# Side-chain substitutions in a minibinder against a DinB-like protein

The starting design was a helical minibinder of 91 residues, modelled with its first two helices lying against a DinB-like domain-containing protein from Paenibacillus. Every structure and every effect on binding described here came from computational prediction, not measurement.

Target sequence: MSNKAALSYDRTAEEILKYKEFDEQRLLEPISEGKWSVKEIIGHLYYWDKFILQNHVPYMNEGSNLNAFPNHDSHNREAIEYISVFTTTGSLIDEFVLNRRILIKAISGIDSNAKFTIGSGKRQFTVDKYLKIFIDHDFHHLKQMNERLS

Starting design: SEEEKELIKAIGIALIDKSEELSVAIMRLERLLKKASEEDREKIKKEIEKLRKKLKKYADFYEEFLEMVDEGKSVITILKAVIKFLKEVAD

Structure prediction before any mutation:
Amino acid sequence: MSNKAALSYDRTAEEILKYKEFDEQRLLEPISEGKWSVKEIIGHLYYWDKFILQNHVPYMNEGSNLNAFPNHDSHNREAIEYISVFTTTGSLIDEFVLNRRILIKAISGIDSNAKFTIGSGKRQFTVDKYLKIFIDHDFHHLKQMNERLS
Amino acid sequence: SEEEKELIKAIGIALIDKSEELSVAIMRLERLLKKASEEDREKIKKEIEKLRKKLKKYADFYEEFLEMVDEGKSVITILKAVIKFLKEVAD
């Protein structure tokens, strides 16, 4: 796994940690009409990190076939239900940052040349190709949240 | 080229953003359904099902998009596929 990917993941965690300084009311308002709130976006990122760490990262070995990605609709619904256990956005942020740092350590140990498939798909992944998807996703959401909170 | 890479990245982000908008719309309709009158419930259920089918189409196409990028397909080839997909979901 490249240092670039680890740095990007860590930078996202550092940026999100700063959101604890904002009033809870602002973090609970949708970022715009028809969109999630900052809390919901962080929960969405957190729930994907949990899936990745538990279901994919341990199995990223040469020649492996990883379990399919979950159904997007049900995964997003579960994420929103899951974050209801966090009474404050600050406590969710703490858990996200902790889990993200664990994830960074786990992916740093993966052979960057190992190729694996996911589900019934035939696409060959390396850990860097896999992570590029989520890094781009992170940047998209960071932009949305920063524009709302600026 | 760098310009082509940025365009491909922007396409990927747009597909993800649309999928998330559909997820939010579905969640809002599900909350509305819990409070809906019997008269309105069937209409809301039909709209939810329509959006779920659309969300699945976006998710499936996003996988195809990633395969095209990984295979090194030209920007023109990818754009033609995206345009074809967008026409199909508009119908």
């Amino acid at each position: 796994m490249s240092n670039k990917a680890a740095l990007s993941y860590d930078r996202t965690a550092e940026e999100i940690l700063k959101y604890k300084e904002f009033d809870e009311q602002r973090l609970l308002e949708p970022i715009s009409e028809g969109k999630w709130s900052v809390k919901e976006i962080i929960g969405h990122l957190y729930y994907w990190d949990k899936f990745i760490l538990q279901n994919h990262v341990p199995y990223m070995n040469e020649g492996s076939n990883l379990n399919a990605f979950p159904n997007h609709d049900s995964h997003n619904r579960e994420a929103i239900e899951y974050i209801s256990v966090f009474t404050t956005t600050g406590s969710l942020i703490d858990e996200f940052v902790l889990n993200r740092r664990i994830l960074i350590k786990a992916i740093s140990g993966i052979d960057s040349n190992a190729k694996f498939t996911i589900g019934s798909g035939k696409r060959q992944f390396t850990v860097d190709k896999y992570l590029k998807i989520f890094i781009d996703h992170d940047f998209h959401h960071l932009k949305q949240m920063n524009e709302r909170l600026s | 080229s760098e310009e082509e890479k940025e365009l491909i990245k922007a396409i990927g982000i747009a597909l993800i953003d649309k999928s998330e908008e559909l997820s939010v719309a579905i969640m809002r309709l599900e909350r509305l359904l819990k409070k809906a009158s019997e008269e309105d419930r069937e209409k809301i259920k039909k709209e939810i099902e329509k959006l779920r089918k659309k969300l699945k189409k976006y998710a499936d196409f996003y996988e195809e998009f990633l395969e095209m990028v990984d295979e090194g397909k030209s920007v023109i080839t990818i754009l033609k596929a995206v345009i074809k997909f967008l026409k199909e979901v508009a119908d």

Helix 1 supplied most of the interface. Its Ile13 and Asp17 rested on target His140, its Asp17 and Glu21 formed salt bridges with target Lys35, and its Glu20 and Val24 lay against target Trp36. Farther along, binder Ser23, Met27 and Glu30 met target Asn76, Ile80 and Arg77, respectively. Helix 2 ran from target Asp73 and His72 to a patch comprising target Arg123, Lys129 and Ile133.

Each variant was made from the running best and compared with it. All substitutions were in the binder.

## E20D, E21D and E63F

The variant combining E20D, E21D and E63F was predicted to bind far better than the starting design. Both helix 1 substitutions kept a negative charge on a shorter side chain. Binder Asp20 stayed against target Trp36 but lacked the glutamate's hydrogen bonds to target His44, His137 and His141, while binder Asp21 preserved the salt bridge to target Lys35.

On helix 2, Glu63 had only grazed target Phe69, whereas the new phenylalanine packed against both that ring and target His72. Binder Leu55 also reached this histidine. Aromatic packing may have helped, but no single substitution could be credited. All three were carried forward.

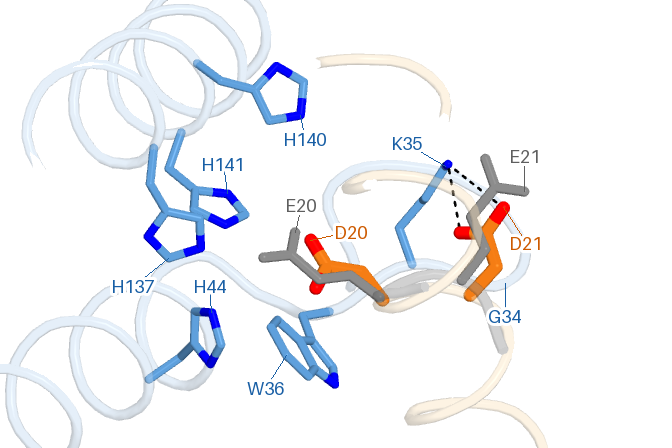
E20D and E21D near target Lys35, Trp36, His44, His137 and His141, with old side chains in gray, new ones in orange and target residues in blue. The close-ups each come from a single predicted structure, whose polar contacts are dashed; the text goes by what most predictions agree on, which may be fewer bonds.

## D20L, I26K and D70W

Together, D20L, I26K and D70W were predicted to be severely damaging. In the running best, Asp20 lay on target Trp36, Ile26 brushed target Asp73, and Asp70 on helix 2 formed salt bridges with target Arg123 and Lys129. The variant could not be placed reliably on the target, so its contacts were unknown. Replacing two interfacial carboxylates with hydrophobic groups was a plausible cause.

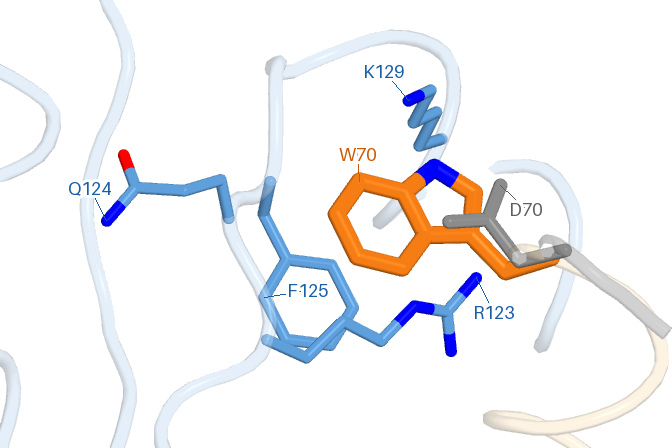
D70W overlaid on the earlier design's pose, near target Arg123, Gln124, Phe125 and Lys129.

## M27I

M27I, on helix 1, was predicted to be tolerated, with little change in binding. The branched isoleucine packed on target Ile80 as methionine had, although binder Phe63 lost contact with target His72. Either nonpolar side chain apparently suited this spot, and the running best kept its methionine.

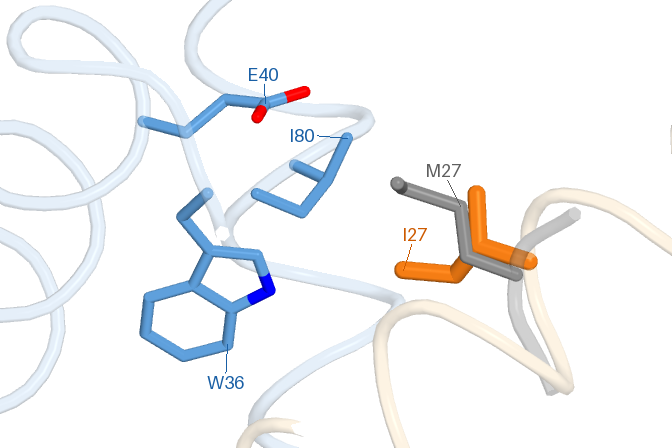
M27I beside target Trp36, Glu40 and Ile80.

## A59I

With A59I on helix 2, predicted affinity was about the same. Alanine and isoleucine both lay against target His72. Elsewhere, binder Ser23 shifted its packing from target Asn76 to Trp36, and binder Ile16 and Phe63 lost their respective contacts with target His137 and His72. The extra bulk seemed to fit without net benefit, and this variant was set aside.

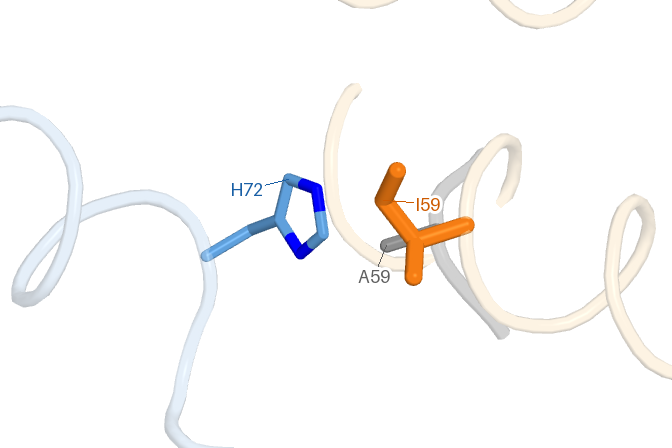
A59I beside target His72.

## V24M

V24M was computed to be unfavorable. The helix 1 valine had fitted against the target loop at Gly34, Lys35 and Trp36, and methionine retained only the last two contacts. Among other shifts, binder Arg28 gained a hydrogen bond to the backbone of target Gly34, while binder Arg52 and Phe63 lost packing on target Asp73 and His72. A compact, branched side chain probably matched the loop better than a long, flexible one, and valine stayed.

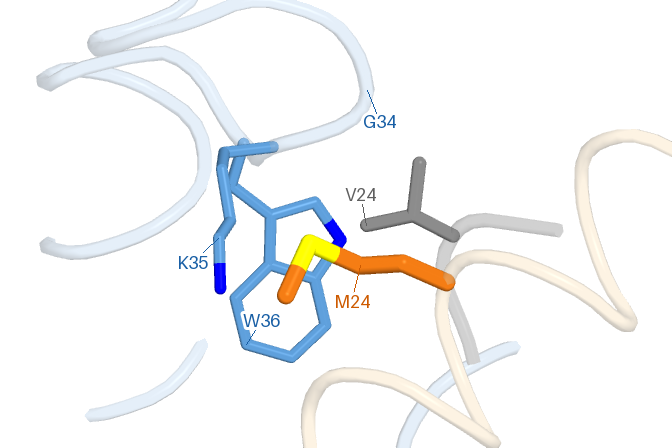
V24M beside target Gly34, Lys35 and Trp36.

## D20S

Predicted affinity was far lower with D20S alone. Serine still touched target Trp36, but neighbouring interactions changed. Binder Asp17 lost its hydrogen bond to target His140, and binder Asp21 and Leu55 lost packing on target Lys35 and His72. New contacts from the early part of helix 1 to target Phe139, His141 and Lys143 did not compensate. The result suggested that touching the tryptophan was insufficient, and that the carboxylate helped seat the helix on this histidine-rich surface. Aspartate was retained.

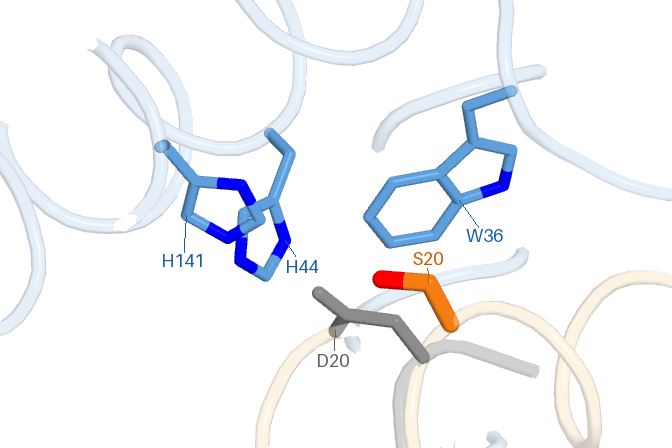
D20S near target Trp36, His44 and His141.

## D20L, I26N and D70H

A variant carrying D20L, I26N and D70H was predicted to bind far worse, and no dependable model of its complex emerged. It replaced the lightly engaged binder Ile26 and again removed the carboxylates facing target Trp36 and target Arg123 and Lys129. Histidine, being mostly neutral, would be a poor substitute in salt bridges to basic residues. The repeated loss of binder Asp20 could also have sufficed, so the importance of binder Asp70 remained unresolved.

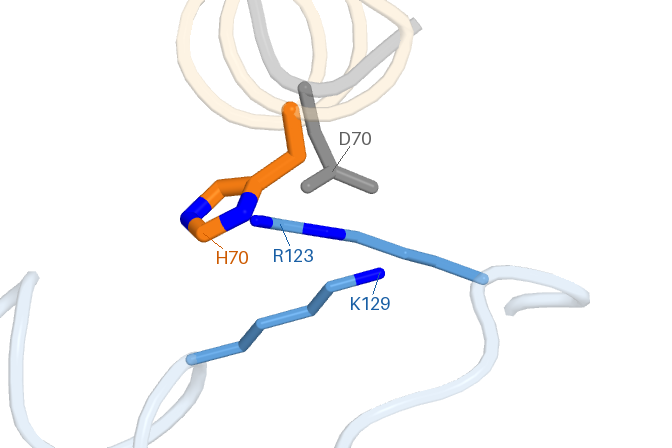
D70H overlaid on the earlier design's pose, near target Arg123 and Lys129.

## L55S

L55S, on helix 2, was predicted to be advantageous. Leucine had packed on target His72 and Asp73, whereas serine only skimmed the aspartate. Binder Ser19 gained a hydrogen bond to target His72 and binder Asp17 gained packing on target His140, while binder Arg52 and Phe63 lost packing on target Asp73 and His72. Withdrawing a hydrophobic group from beside a carboxylate may have left that charge better solvated, or allowed helix 1 to settle. This variant became the running best.

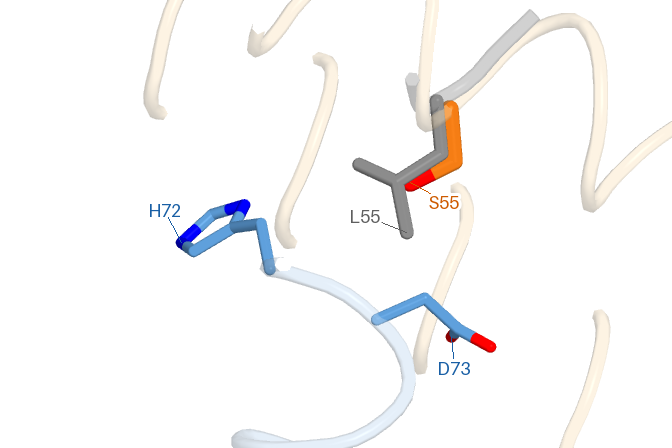
L55S beside target His72 and Asp73.

## D21T and I26V

The helix 1 pair D21T and I26V lowered predicted affinity. Threonine exchanged the aspartate's salt bridge to target Lys35 for a hydrogen bond, and valine, like isoleucine, scarcely reached target Asp73. Binder Val24 also lost contact with target Gly34. The missing charge pair seemed the likelier cause, although the substitutions were not separated. Neither was kept.

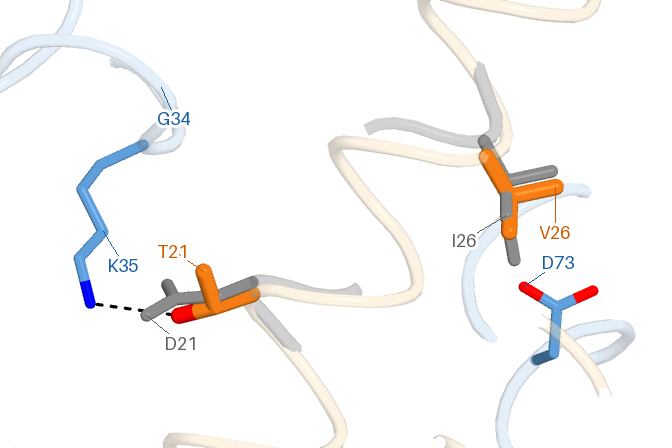
D21T and I26V with target Gly34, Lys35 and Asp73.

## D20R, M27Y and L66G

The combination of D20R, M27Y and L66G was computed to be strongly unfavorable. By now binder Asp20 both touched target Trp36 and hydrogen-bonded to target His72. Binder Met27 lay among target Trp36, Arg77 and Ile80, and binder Leu66 covered target Ile133. The variant had no trustworthy binding geometry. The charge reversal, the bulky ring and the glycine, which removes packing and tends to destabilize helices, could each have contributed.

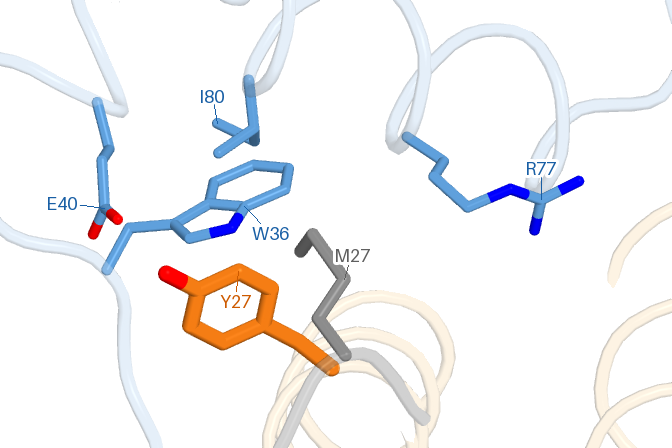
M27Y overlaid on the earlier design's pose, near target Trp36, Glu40, Arg77 and Ile80.

## I13K, E30P and K56Y

Binding was predicted to be much worse with I13K, E30P and K56Y. Binder Ile13 had packed on target His140 and binder Glu30 had paired with target Arg77, while Lys56 on helix 2 had no consistent partner. The variant's placement was too uncertain to read new contacts. Proline may have distorted helix 1 besides removing a charge, and lysine may have covered the histidine poorly.

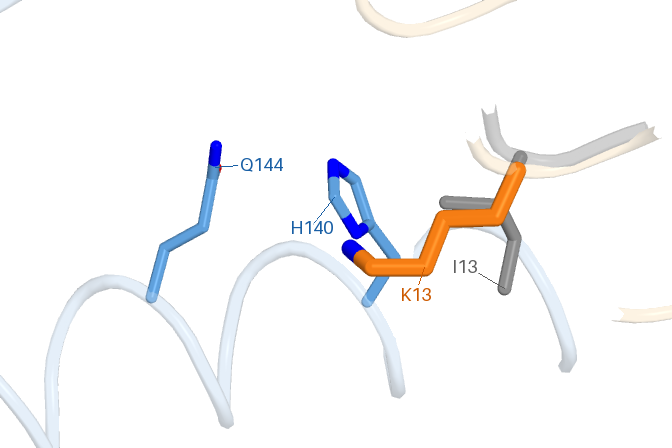
I13K overlaid on the earlier design's pose, near target His140 and Gln144.

## R28E, R52H and S55I

Introducing R28E, R52H and S55I was predicted to be highly damaging. Locally, helix 2 gained interactions: His52 removed a positive charge from beside target Arg77 and hydrogen-bonded to it and to target Asp73, while binder Ile55 packed on target His72 and Asp73. However, reversing the charge of binder Arg28 abolished its salt bridge with target Glu33. Binder Asp70 also parted from target Lys129, and binder Ser23 lost packing on target Asn76. The lost charge pairs, or the return of hydrophobic bulk at position 55, may have outweighed the gains. The running best was unchanged.

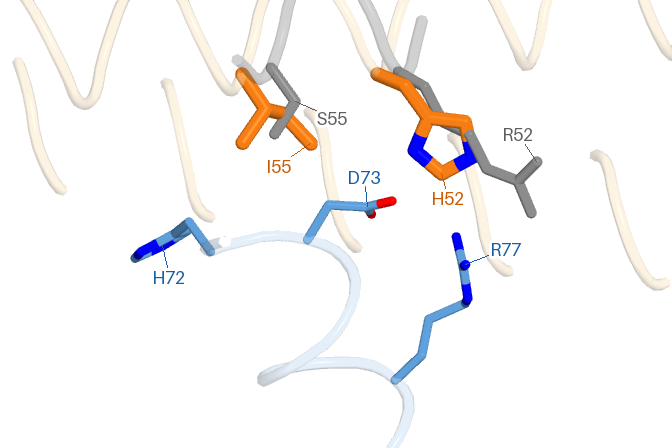
R52H and S55I beside target His72, Asp73 and Arg77.

## S19A and A59I

Predicted affinity was higher with S19A and A59I, which flanked target His72 from helices 1 and 2. Alanine gave up the serine's hydrogen bond and hardly touched the ring, while isoleucine maintained the packing at position 59. Binder Lys9, Tyr62 and Leu66 gained contacts with target Asp136, Ile133 and Arg123, respectively. Binder Asp17 lost a hydrogen bond to target Gln144, and binder Asp70 lost packing on target Lys129.

Alanine favors helices more than serine does, and the pair may have given the histidine a better nonpolar seat. A59I alone had made little difference, but that was before L55S, so the gain could not be assigned to S19A. Both entered the running best.

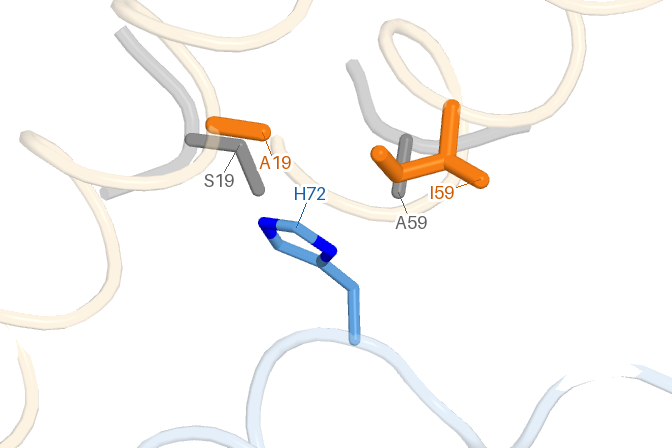
S19A and A59I around target His72.

## D20F and E30K

The variant with D20F and E30K was predicted to bind much worse, and it yielded no credible docked arrangement. Binder Asp20 had packed on target Trp36 and hydrogen-bonded to target His72 and Asn76, a polar role that phenylalanine could not fill. Binder Glu30 had sat close to the like charge of target Asp73 but paired with target Arg77, which lysine would be expected to repel. Either substitution could have been costly.

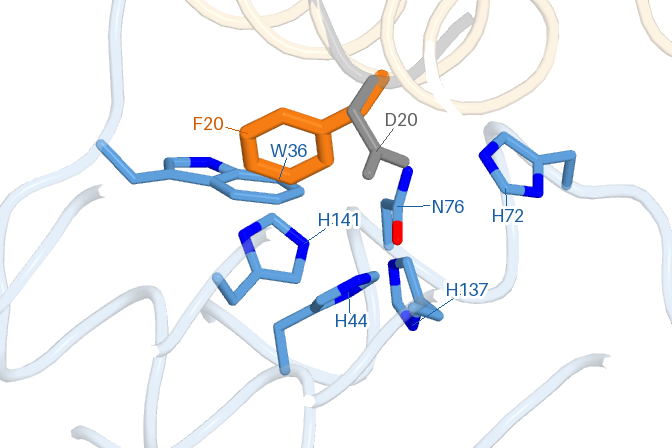
D20F overlaid on the earlier design's pose, among target Trp36, His44, His72, Asn76, His137 and His141.

## M27I, S37K and I76E

M27I, S37K and I76E were together computed to be roughly neutral. Binder Ile27 kept the methionine's contacts with target Asn76 and Arg77 but lost those with target Trp36 and Ile80. Binder positions 37, in a loop, and 76, on helix 3, had no lasting target contact before or after. New hydrogen bonds from binder Asp17 and Ser55 to target Gln144 and Asp73 may have offset the reduced packing and a lost salt bridge between binder Arg52 and target Asp73. The variant was not carried forward.

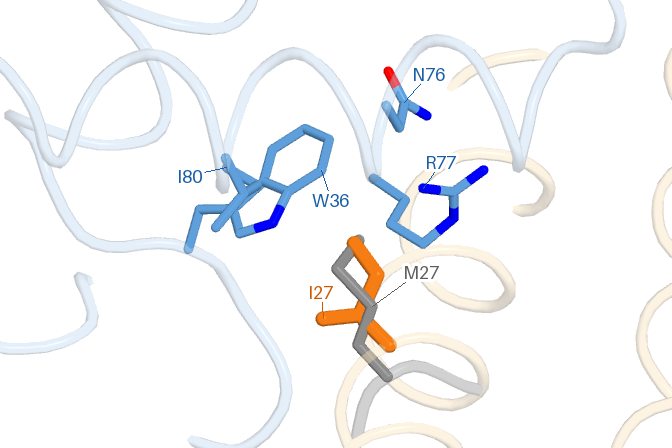
M27I among target Trp36, Asn76, Arg77 and Ile80.

## E47R

E47R was predicted to be tolerated, without a clear gain. Neither side chain at this helix 2 position engaged the target consistently, which probably explained the indifference to charge. Target Asp73 traded its salt bridge with binder Arg52 for a hydrogen bond with binder Ser55 and no longer lay close to binder Glu30. The running best stood.

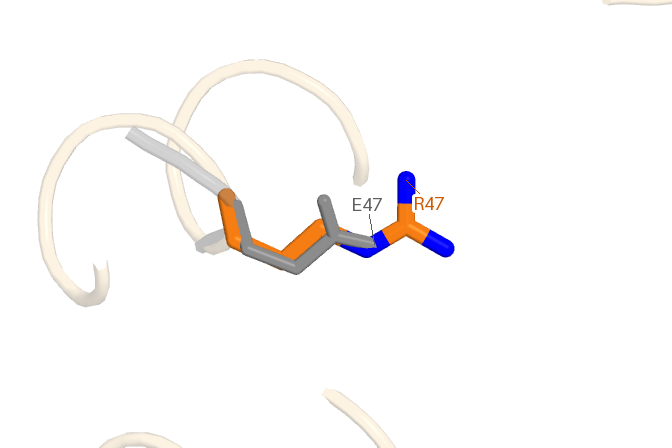
E47R, with no target residue close enough to be drawn.

## The final design and what the target favored

The best design overall carried S19A, E20D, E21D, L55S, A59I and E63F. It had a confidently modelled interface and was predicted to bind far better than the start.

Final sequence: SEEEKELIKAIGIALIDKADDLSVAIMRLERLLKKASEEDREKIKKEIEKLRKKSKKYIDFYFEFLEMVDEGKSVITILKAVIKFLKEVAD

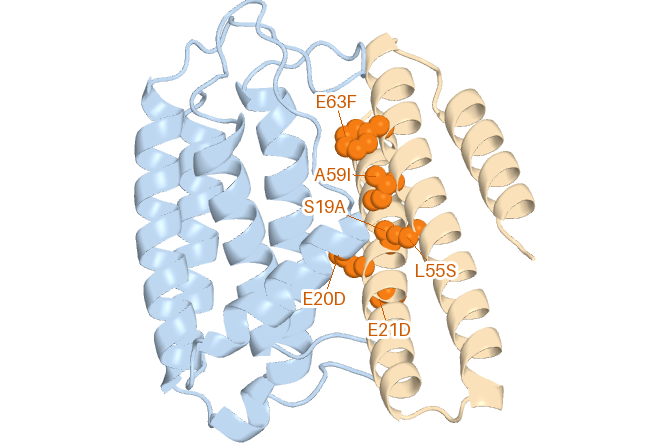
The final complex, with the target in pale blue, the binder in pale orange and side chains that differ from the start as orange spheres.

The predictions most clearly favored aspartate at binder position 20, against target Trp36 and within hydrogen-bonding reach of target His72 and Asn76. Every variant that removed it fared far worse, although only serine was tested alone. They also favored compact Val24 against the target's Trp36 loop and small, polar Ser55 near target Asp73. Binder position 27 accepted methionine or isoleucine. Binder Ala19 and Ile59 around target His72, and aromatic Phe63 on target Phe69, were favored as parts of combinations.

The preferred models also retained hydrophobic binder Ile13 and Leu66 on target His140 and Ile133, along with complementary charges: binder Asp17 and Asp21 for target Lys35, binder Arg28 for target Glu33, binder Glu30 for target Arg77, and binder Asp70 for target Arg123 and Lys129. None of these was tested singly. The predictions argued against replacing Asp20, placing methionine at position 24 or restoring hydrophobic bulk at position 55, and, more tentatively, against breaking those charge pairs or putting proline or glycine into the binding helices.